# Design review: a minibinder against a bacterial ArsC family protein

The target is an ArsC family protein from bacteria.

Target sequence: MTIFCYPNCSTCKRAIAYLESNGISYSYRNIQTQRPDKRELEAIIRQSGKDSKKFFNTSGQVYRSLALKEKLSHLKDDQILELLSSDGMLVKRPLLVCEQGVLVGFKESEWDAFFIRRGDAS

Starting binder sequence: QNALMAILRRIYKILKRIYRRLRRLRQRNGDSPILRRFIRIVRRILAIFLEIMEAGYENEDEDANRRDDDDEDRRRRQQ

The two are predicted to dock like this:
């Protein structure tokens, strides 16, 4: 399984600590320098079953500087994929991708439910 | 009724700790048939508890992303 993170993200650090304290093996990818391209993001979003808009880091500086809050309702899915693939700082982190599914952001109860219901993805 | 749910939540938390410890043991010492069986049994019990208590996890804090960015902005790197 792969976790996409930004190194100085406190929520990412909590997610990594979660994986390690639970004995879960993972591969690390930097969300900026090793970001998923458009095709990879499309596959991740499809696997997640979530709306593509849920993948935006809405509190990030890039998101705010592009004034996306006002624009998102007018964008088609392909335009959303282009934006998400253009800058890793637009993508919500941590992003955990494994065979059994996708986790976006870190909530301990959601991650507990994911691994309890689906088992280990090792 | 509320007392029963409180007891179930306490048992759930205890079982989660056992599950975590068993998985860490597997990671450190390697997998074995007996350890694998215990992990599977505890996980299945936890899944039953989770279905009983399902309502609890869907109302988690929606501001996790905001806290993430706030931590980055407010708390600069400590070196």
């Amino acid at each position: 399984m792969t976790i996409f993170c930004y190194p100085n993200c406190s929520t990412c650090k909590r997610a990594i600590a979660y994986l390690e304290s639970n004995g879960i093996s993972y591969s690390y990818r930097n969300i900026q320098t090793q970001r998923p391209d458009k095709r990879e993001l499309e596959a991740i979003i499809r696997q997640s079953g979530k709306d593509s808009k849920k993948f935006f880091n809405t509190s990030g500086q890039v998101y705010r500087s592009l004034a996306l809050k006002e624009k998102l309702s007018h964008l088609k899915d392909d335009q959303i994929l282009e934006l998400l693939s253009s800058d890793g700082m637009l993508v919500k982190r941590p992003l955990l991708v494994c065979e059994q599914g996708v986790l976006v952001g870190f909530k301990e109860s959601e991650w507990d439910a994911f691994f309890i219901r689906r088992g280990d993805a090792s | 009724q509320n007392a029963l749910m409180a007891i179930l939540r306490r048992i759930y938390k205890i079982l989660k700790r056992i599950y975590r410890r068993l998985r860490r043991l597997r990671q450190r010492n390697g997998d074995s048939p007996i350890l694998r069986r215990f992990i599977r049994i505890v996980r299945r019990i936890l899944a039953i508890f989770l279905e009983i208590m399902e309502a609890g996890y869907e109302n988690e804090d929606e501001d996790a992303n905001r806290r993430d960015d706030d931590d980055e902005d407010r708390r600069r790197r400590q070196q």

All structures and changes in binding described here are computational predictions, not measurements.

## 1. R24H/R26M/D69E

In the binder's first helix, R24 hydrogen-bonds to the backbone of target E20 and rests against target S21, while R26 forms a salt bridge with target D120. Binder loop residue D69 hydrogen-bonds to target S59.

The three substitutions are predicted to be very harmful, and the starting design remains the parent. No reliable bound arrangement emerges. Losing two arginines that hold separate parts of the target is a plausible cause, although their effects cannot be separated from that of D69E.

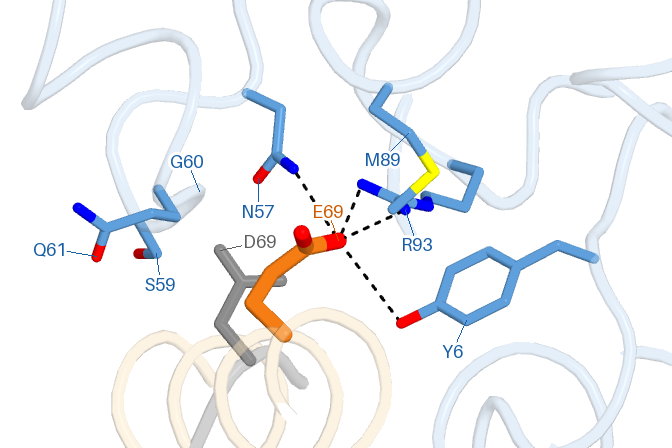
D69E near target N57, S59 and Q61, with the old side chain in gray, the new one in orange and target residues in blue. Dashes in these pictures mark polar contacts in a single prediction; the discussion ignores those that don't recur across predictions.

## 2. A47I/D73E

Binder A47, in the second helix, only grazes target I116. Binder D73, in the third helix, has similarly faint contact with target R64.

This pair is predicted to be helpful and becomes the parent. The binder shifts, leaving I47 in light contact with target I116 and R117, while E73 hydrogen-bonds to the backbone of target Q61 and lies against target M89. Binder Y12 and K16 also gain polar contacts with target D112 and E108, respectively. Extra nonpolar bulk, the longer acid's reach or the repositioning could each contribute.

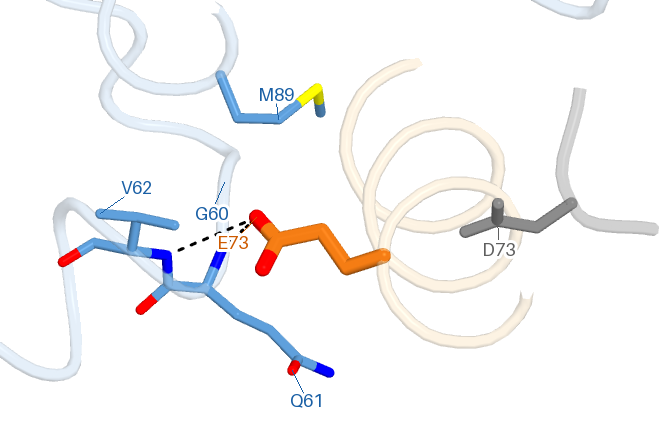
D73E beside target Q61, V62 and M89, with the old binder overlaid on the new pose.

## 3. D61W/D68N

Both aspartates lie in the binder's long loop. D61 brushes target R14, while D68 hydrogen-bonds to target Y6 and S10 and sits against target C9.

The change is predicted to be harmless but brings no gain, so the parent stays. Neither new residue holds a steady contact. As the binder moves, its Y19, L50 and E54 engage target I116 or R117, perhaps offsetting the interactions lost in the loop and elsewhere.

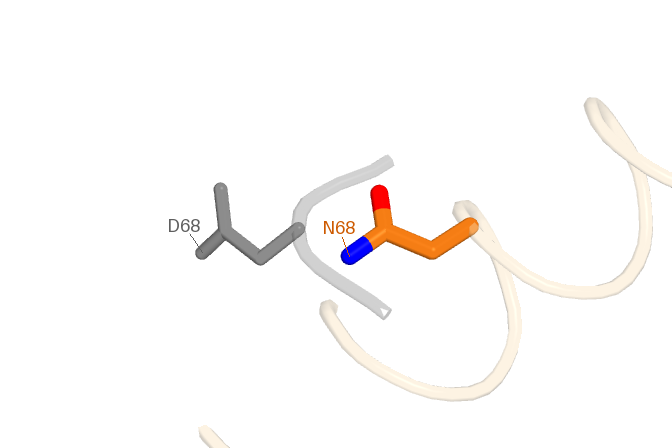
D68N with the old binder overlaid on the new pose and no target residue near enough to draw.

## 4. Q27R/R67E

Q27, in the binder's first helix, lightly touches target G23. Binder R67, in the loop, has no stable partner.

The prediction is that these substitutions are helpful, and both carry forward. R27 hydrogen-bonds to the backbone of target S21 and N22 and lies against target N22 and G23, while E67 stays free. In the shifted complex, binder Y19 meets target I116, and binder L50 and E54 meet target R117, though some earlier polar contacts disappear. Arginine suits the exposed carbonyls at a helix end, making R27 a likely contributor, but the charge reversal at binder position 67 may also matter.

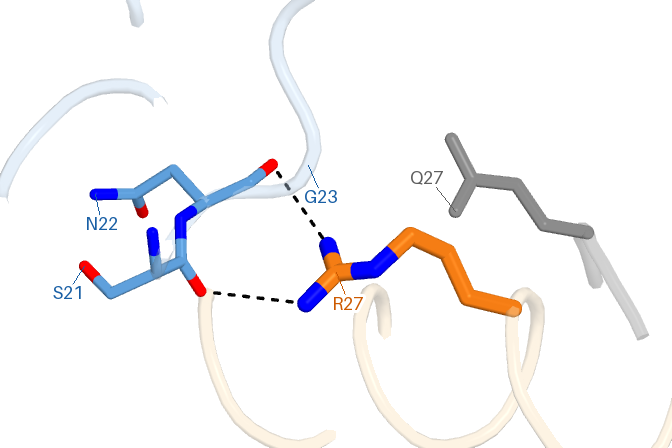
Q27R with target S21, N22 and G23.

## 5. Y12R/L46R

Binder Y12 and L46, from the first and second helices, both press against target I116.

Placing arginine at both positions is predicted to be severely harmful, and the parent is retained. The binder can no longer be placed with confidence. Target I116 probably needs nonpolar neighbors, and two charged groups would be costly to bury around it.

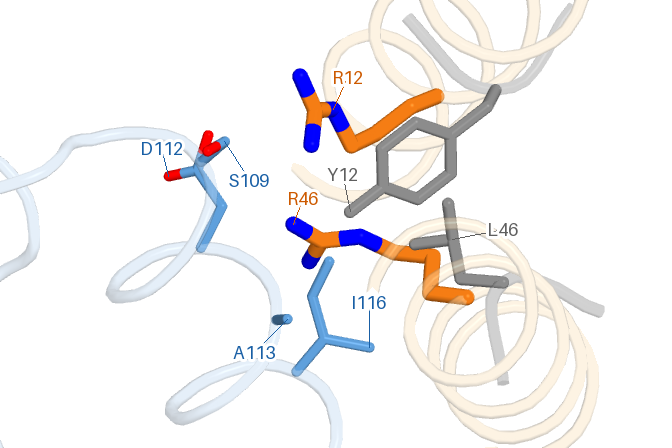
Y12R/L46R overlaid on the parent's pose, near target D112, A113 and I116.

## 6. R20K/E62W

R20, in the binder's first helix, forms a salt bridge with target D112. Binder E62 sits in the loop without a lasting contact.

These substitutions are predicted to be neutral and are not adopted. K20 preserves the salt bridge, suggesting that either positive side chain can serve here. W62 settles against target K54 and V104 as the pose changes, but this and other new loop contacts yield no net advantage.

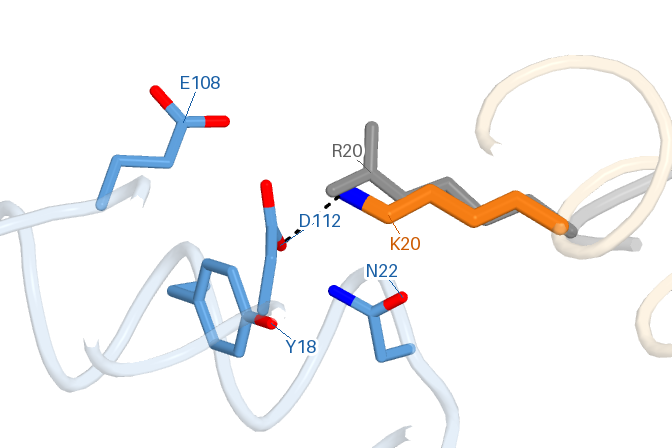
R20K among target Y18, N22, E108 and D112.

## 7. R43N/L46Y/E51L

All three positions lie in the binder's second helix. R43 hydrogen-bonds to the backbone of target I116 and R117, L46 leans on target I116, and E51 pairs with the charge of target R117.

The combination is predicted to be highly harmful and is dropped. It gives no dependable complex. Asparagine lacks arginine's reach, tyrosine may crowd the space that leucine fills, and leucine cannot form a salt bridge, so any of the three could be responsible.

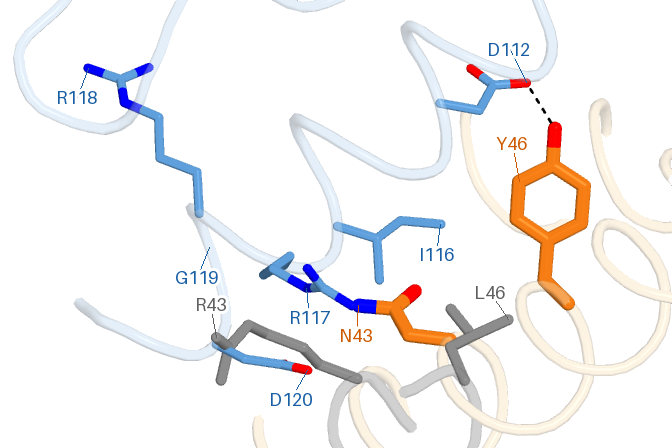
R43N/L46Y near target D112, I116, R117 and G119.

## 8. D68K/D69Y/E72Q

In the binder's loop, D68 has no steady partner and D69 rests on target C9. Binder E72, in the third helix, just reaches target N8.

Removing these three negative charges is predicted to be harmless, with no benefit to displace the parent. The pose changes and none of the replacements keeps hold of the target, which suggests that this acidic stretch contributes little.

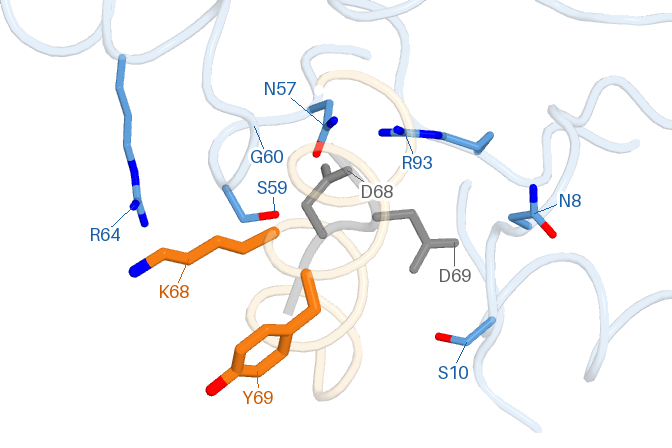
D68K/D69Y with target N8, S10, S59 and R64.

## 9. L50K/E72I

L50, in the binder's second helix, nestles among target A113, I116 and R117. Binder E72 makes only marginal contact with target N8.

A strongly harmful effect is predicted, so the parent stands. No credible bound pose is found. Because position 72 accepts glutamine in design 8, suspicion falls mainly on L50K, which puts a charge on a largely nonpolar patch beside the positive target R117.

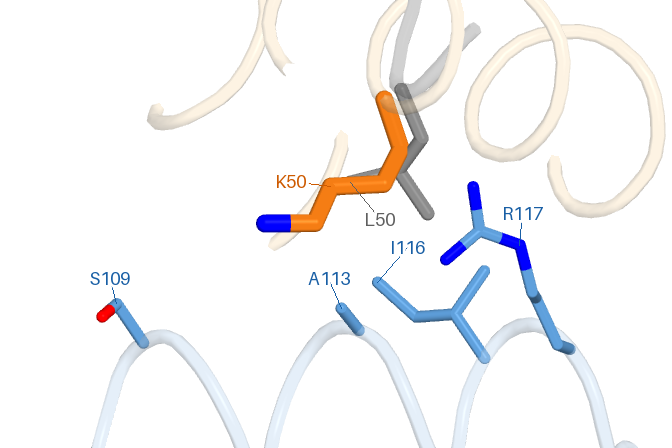
L50K overlaid on the parent's pose, facing target A113, I116 and R117.

## 10. R20L/I47A

Binder R20 supplies a salt bridge to target D112, while binder I47 skims target I116.

This design is predicted to be very harmful to binding and is set aside. Its position on the target is uncertain. The contrast with the tolerated lysine in design 6 suggests that binder position 20 needs a positive charge. However, I47A also undoes part of design 2 and may share the blame.

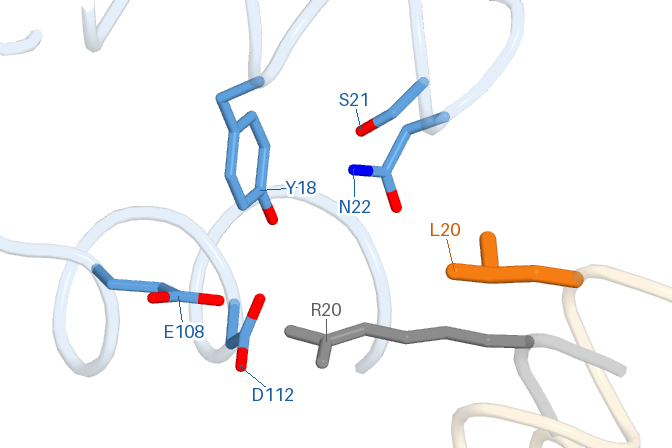
R20L near target Y18, N22, E108 and D112.

## 11. L50H/E73L

Binder L50 covers target A113, I116 and R117, and binder E73 hydrogen-bonds to target Y6 in the current parent.

Together the substitutions are predicted to be severely harmful, and neither is kept. H50 contacts target S109 and A113, while L73 lies against target Q61, V62 and M89. In this altered pose, binder Y12, K16 and Y19 all lose their packing against target I116. As with lysine, a more polar residue at position 50 seems a poor match for the patch, though E73L is not tested alone.

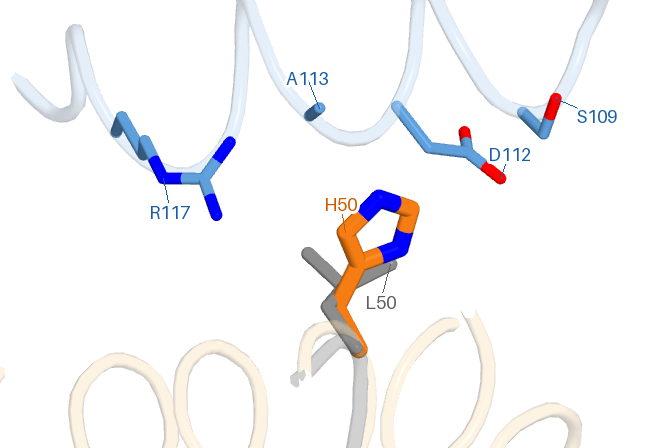
L50H near target S109, A113 and R117, with the old binder overlaid on the new pose.

## 12. D69K/E73M

Binder D69 touches target C9 from the loop, and binder E73 bonds to target Y6 from the third helix.

Replacing both acids is predicted to be harmless, and the parent is unchanged. The binder shifts, with neither K69 nor M73 finding a regular partner. Both original contacts appear dispensable, which also points toward L50H as the main problem in design 11.

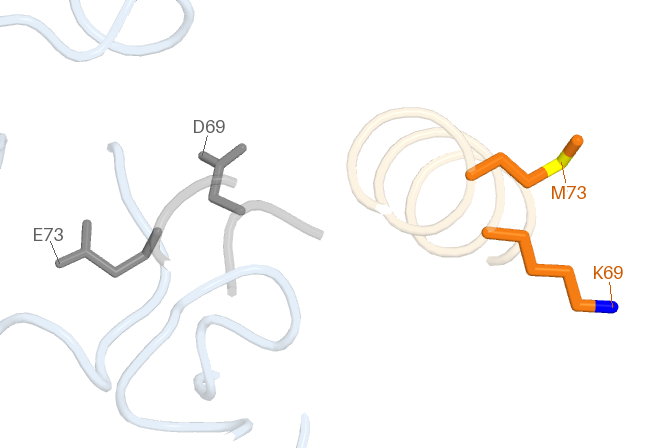
D69K/E73M with the old binder overlaid on the new pose and no target residue within drawing range.

## 13. R66G/D69E

Within the binder's loop, R66 grazes target S59 and D69 lies against target C9.

The predicted effect is neutral, so the substitutions are not carried forward. Neither G66 nor E69 makes a persistent contact. Tolerance of D69E here suggests that the arginine replacements drive the loss in design 1, although the parents differ.

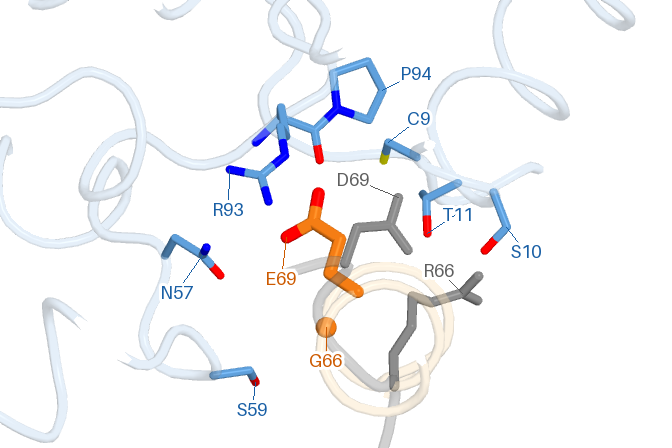
R66G/D69E near target C9, S10, T11 and S59.

## 14. R43T/D71L

Binder R43 hydrogen-bonds to the backbone of target I116 and R117 and rests on target G119. D71, in the binder's third helix, does not consistently touch the target.

The pair is predicted to be highly harmful and is discarded. T43 contacts target I116 and hydrogen-bonds to target D120, but the binder moves. Its Y12 and K16 leave target I116, and its R23 loses a salt bridge to target D120. Threonine, like asparagine in design 7, is probably too short to cap the end of the target helix as arginine does.

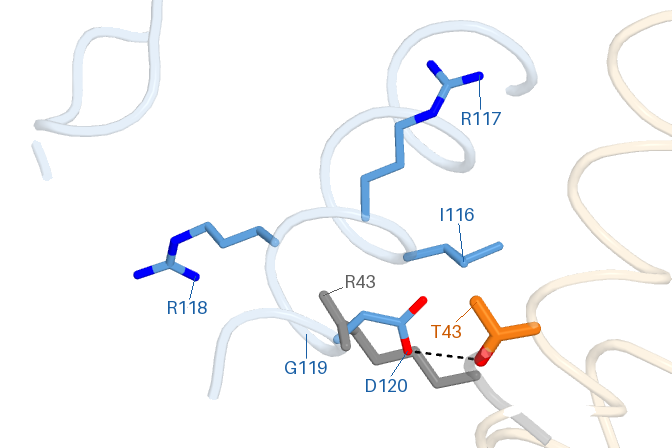
R43T beside target I116, R117, G119 and D120.

## 15. R28E/L50I/E51D

R28, in the binder's first helix, has no stable contact. In its second helix, L50 sits on target A113, I116 and R117, and E51 forms a salt bridge with target R117.

These substitutions are predicted to be helpful, making this the new parent. I50 stays on target A113 and I116, D51 keeps the salt bridge, and binder I47 now packs against target R117. E28 remains unengaged. Reshaping the second helix's side chains while preserving their chemistry may improve the fit, and E28 may ease repulsion within an arginine-rich helix. No single substitution can be credited.

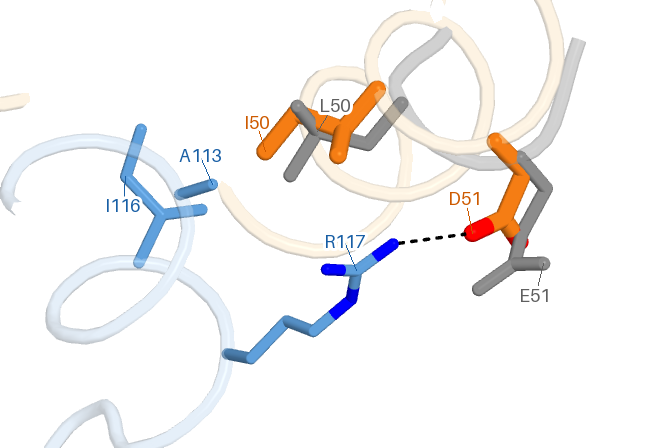
L50I/E51D with target A113, I116 and R117.

## 16. N2H/D61E

Neither N2, at the start of the binder's first helix, nor D61, in its loop, has a regular target partner.

The change is predicted to be harmless without improving on the parent, which stays. The pose shifts, but H2 remains free and E61 only brushes target K107. Both positions seem too peripheral for these substitutions to matter.

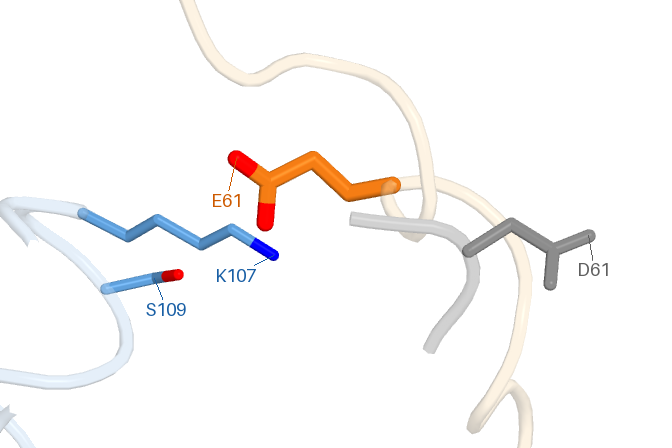
D61E near target K107 and S109, with the old binder overlaid on the new pose.

## 17. Y12F/F38M

In this parent, binder Y12 only lightly touches target D112, A113 and I116. F38, in the binder's second helix, has no sustained contact.

Predicted binding is essentially unchanged, and the parent is kept. F12 packs against target I116 while binder K16 moves off it, and binder K16 and R20 gain salt bridges with target E108. The tyrosine hydroxyl appears unnecessary when the aromatic ring remains.

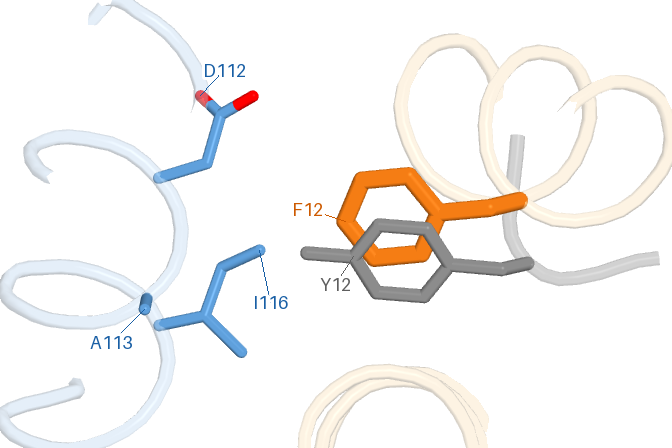
Y12F beside target D112, A113 and I116.

## 18. D69E/E73D

Binder D69 and E73, in the loop and third helix, both lack steady contacts in this parent.

Swapping the two acids is predicted to be neutral, and the swap is not retained. In a shifted pose, E69 grazes target S59, D73 rests against it, and binder D68 pairs with target K92. That position 73 can return to aspartate hints that A47I is the more useful half of design 2, though the context has changed.

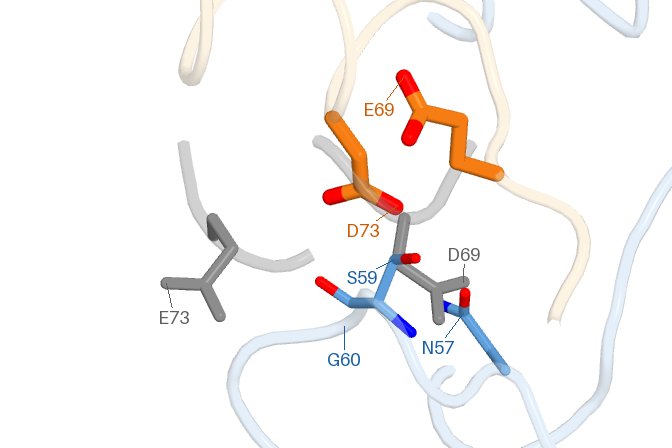
D69E/E73D near target N57, S59 and G60, with the old binder overlaid on the new pose.

## 19. D68T/R76Q

Binder D68 makes glancing contact with target T11 from the loop, while R76, in the binder's third helix, has no consistent partner.

These substitutions are predicted to be harmless but offer no advance, leaving the parent in place. The binder shifts, T68 holds no contact, and Q76 just reaches target N8. This again fits a loosely attached C-terminal region.

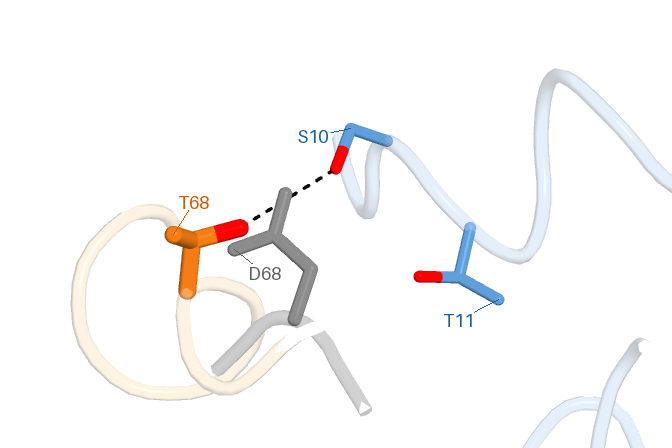
D68T with target S10 and T11.

## The resulting binder

Design 15 is the best overall, with predicted binding far better than that of the starting design and a confidently modelled interface. It carries Q27R/R28E/A47I/L50I/E51D/R67E/D73E, accumulated through designs 2, 4 and 15.

Final binder sequence: QNALMAILRRIYKILKRIYRRLRRLRRENGDSPILRRFIRIVRRILIIFIDIMEAGYENEDEDANREDDDDEERRRRQQ

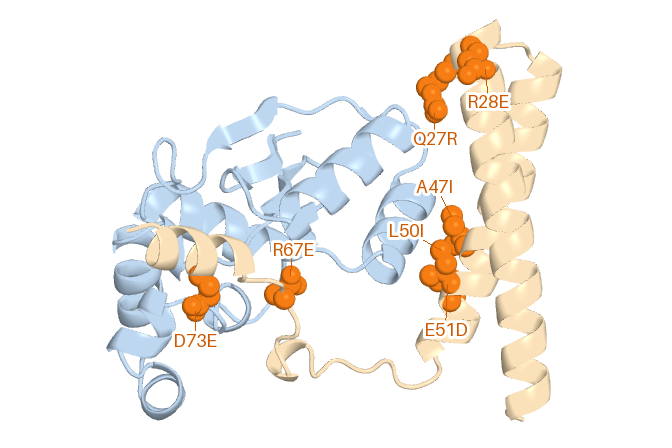
The final complex, with the target in pale blue, the binder in pale orange and side chains that differ from the start as orange spheres.

## What this target wants from a binder

The predictions favor two binder helices gathered around target A113, I116 and R117. Binder Y19, L46, I47 and I50 cover this patch with aromatic and aliphatic side chains. Position 50 suits leucine or isoleucine, and nearby position 12 accepts tyrosine or phenylalanine.

Around that center, the predictions favor complementary charges. Binder K16 and R20 pair with target D112, with lysine also serving at position 20, and binder R23 and R26 pair with target D120. Acids at binder positions 51 and 54 meet target R117. Long arginines reach the target backbone, binder R27 at target N22 and binder R43 at target I116 and R117.

The changes to avoid are charged or polar residues at binder position 50, arginine or tyrosine at 46, shorter side chains at 43, and loss of positive charge at 20 or at 24 and 26 together. Each warning is inferred from designs with several substitutions. The binder's long loop and third helix appear much more permissive. Although its D63 pairs with target K54 in the final model, contacts from this region come and go, and substitutions confined to it leave predicted binding about the same.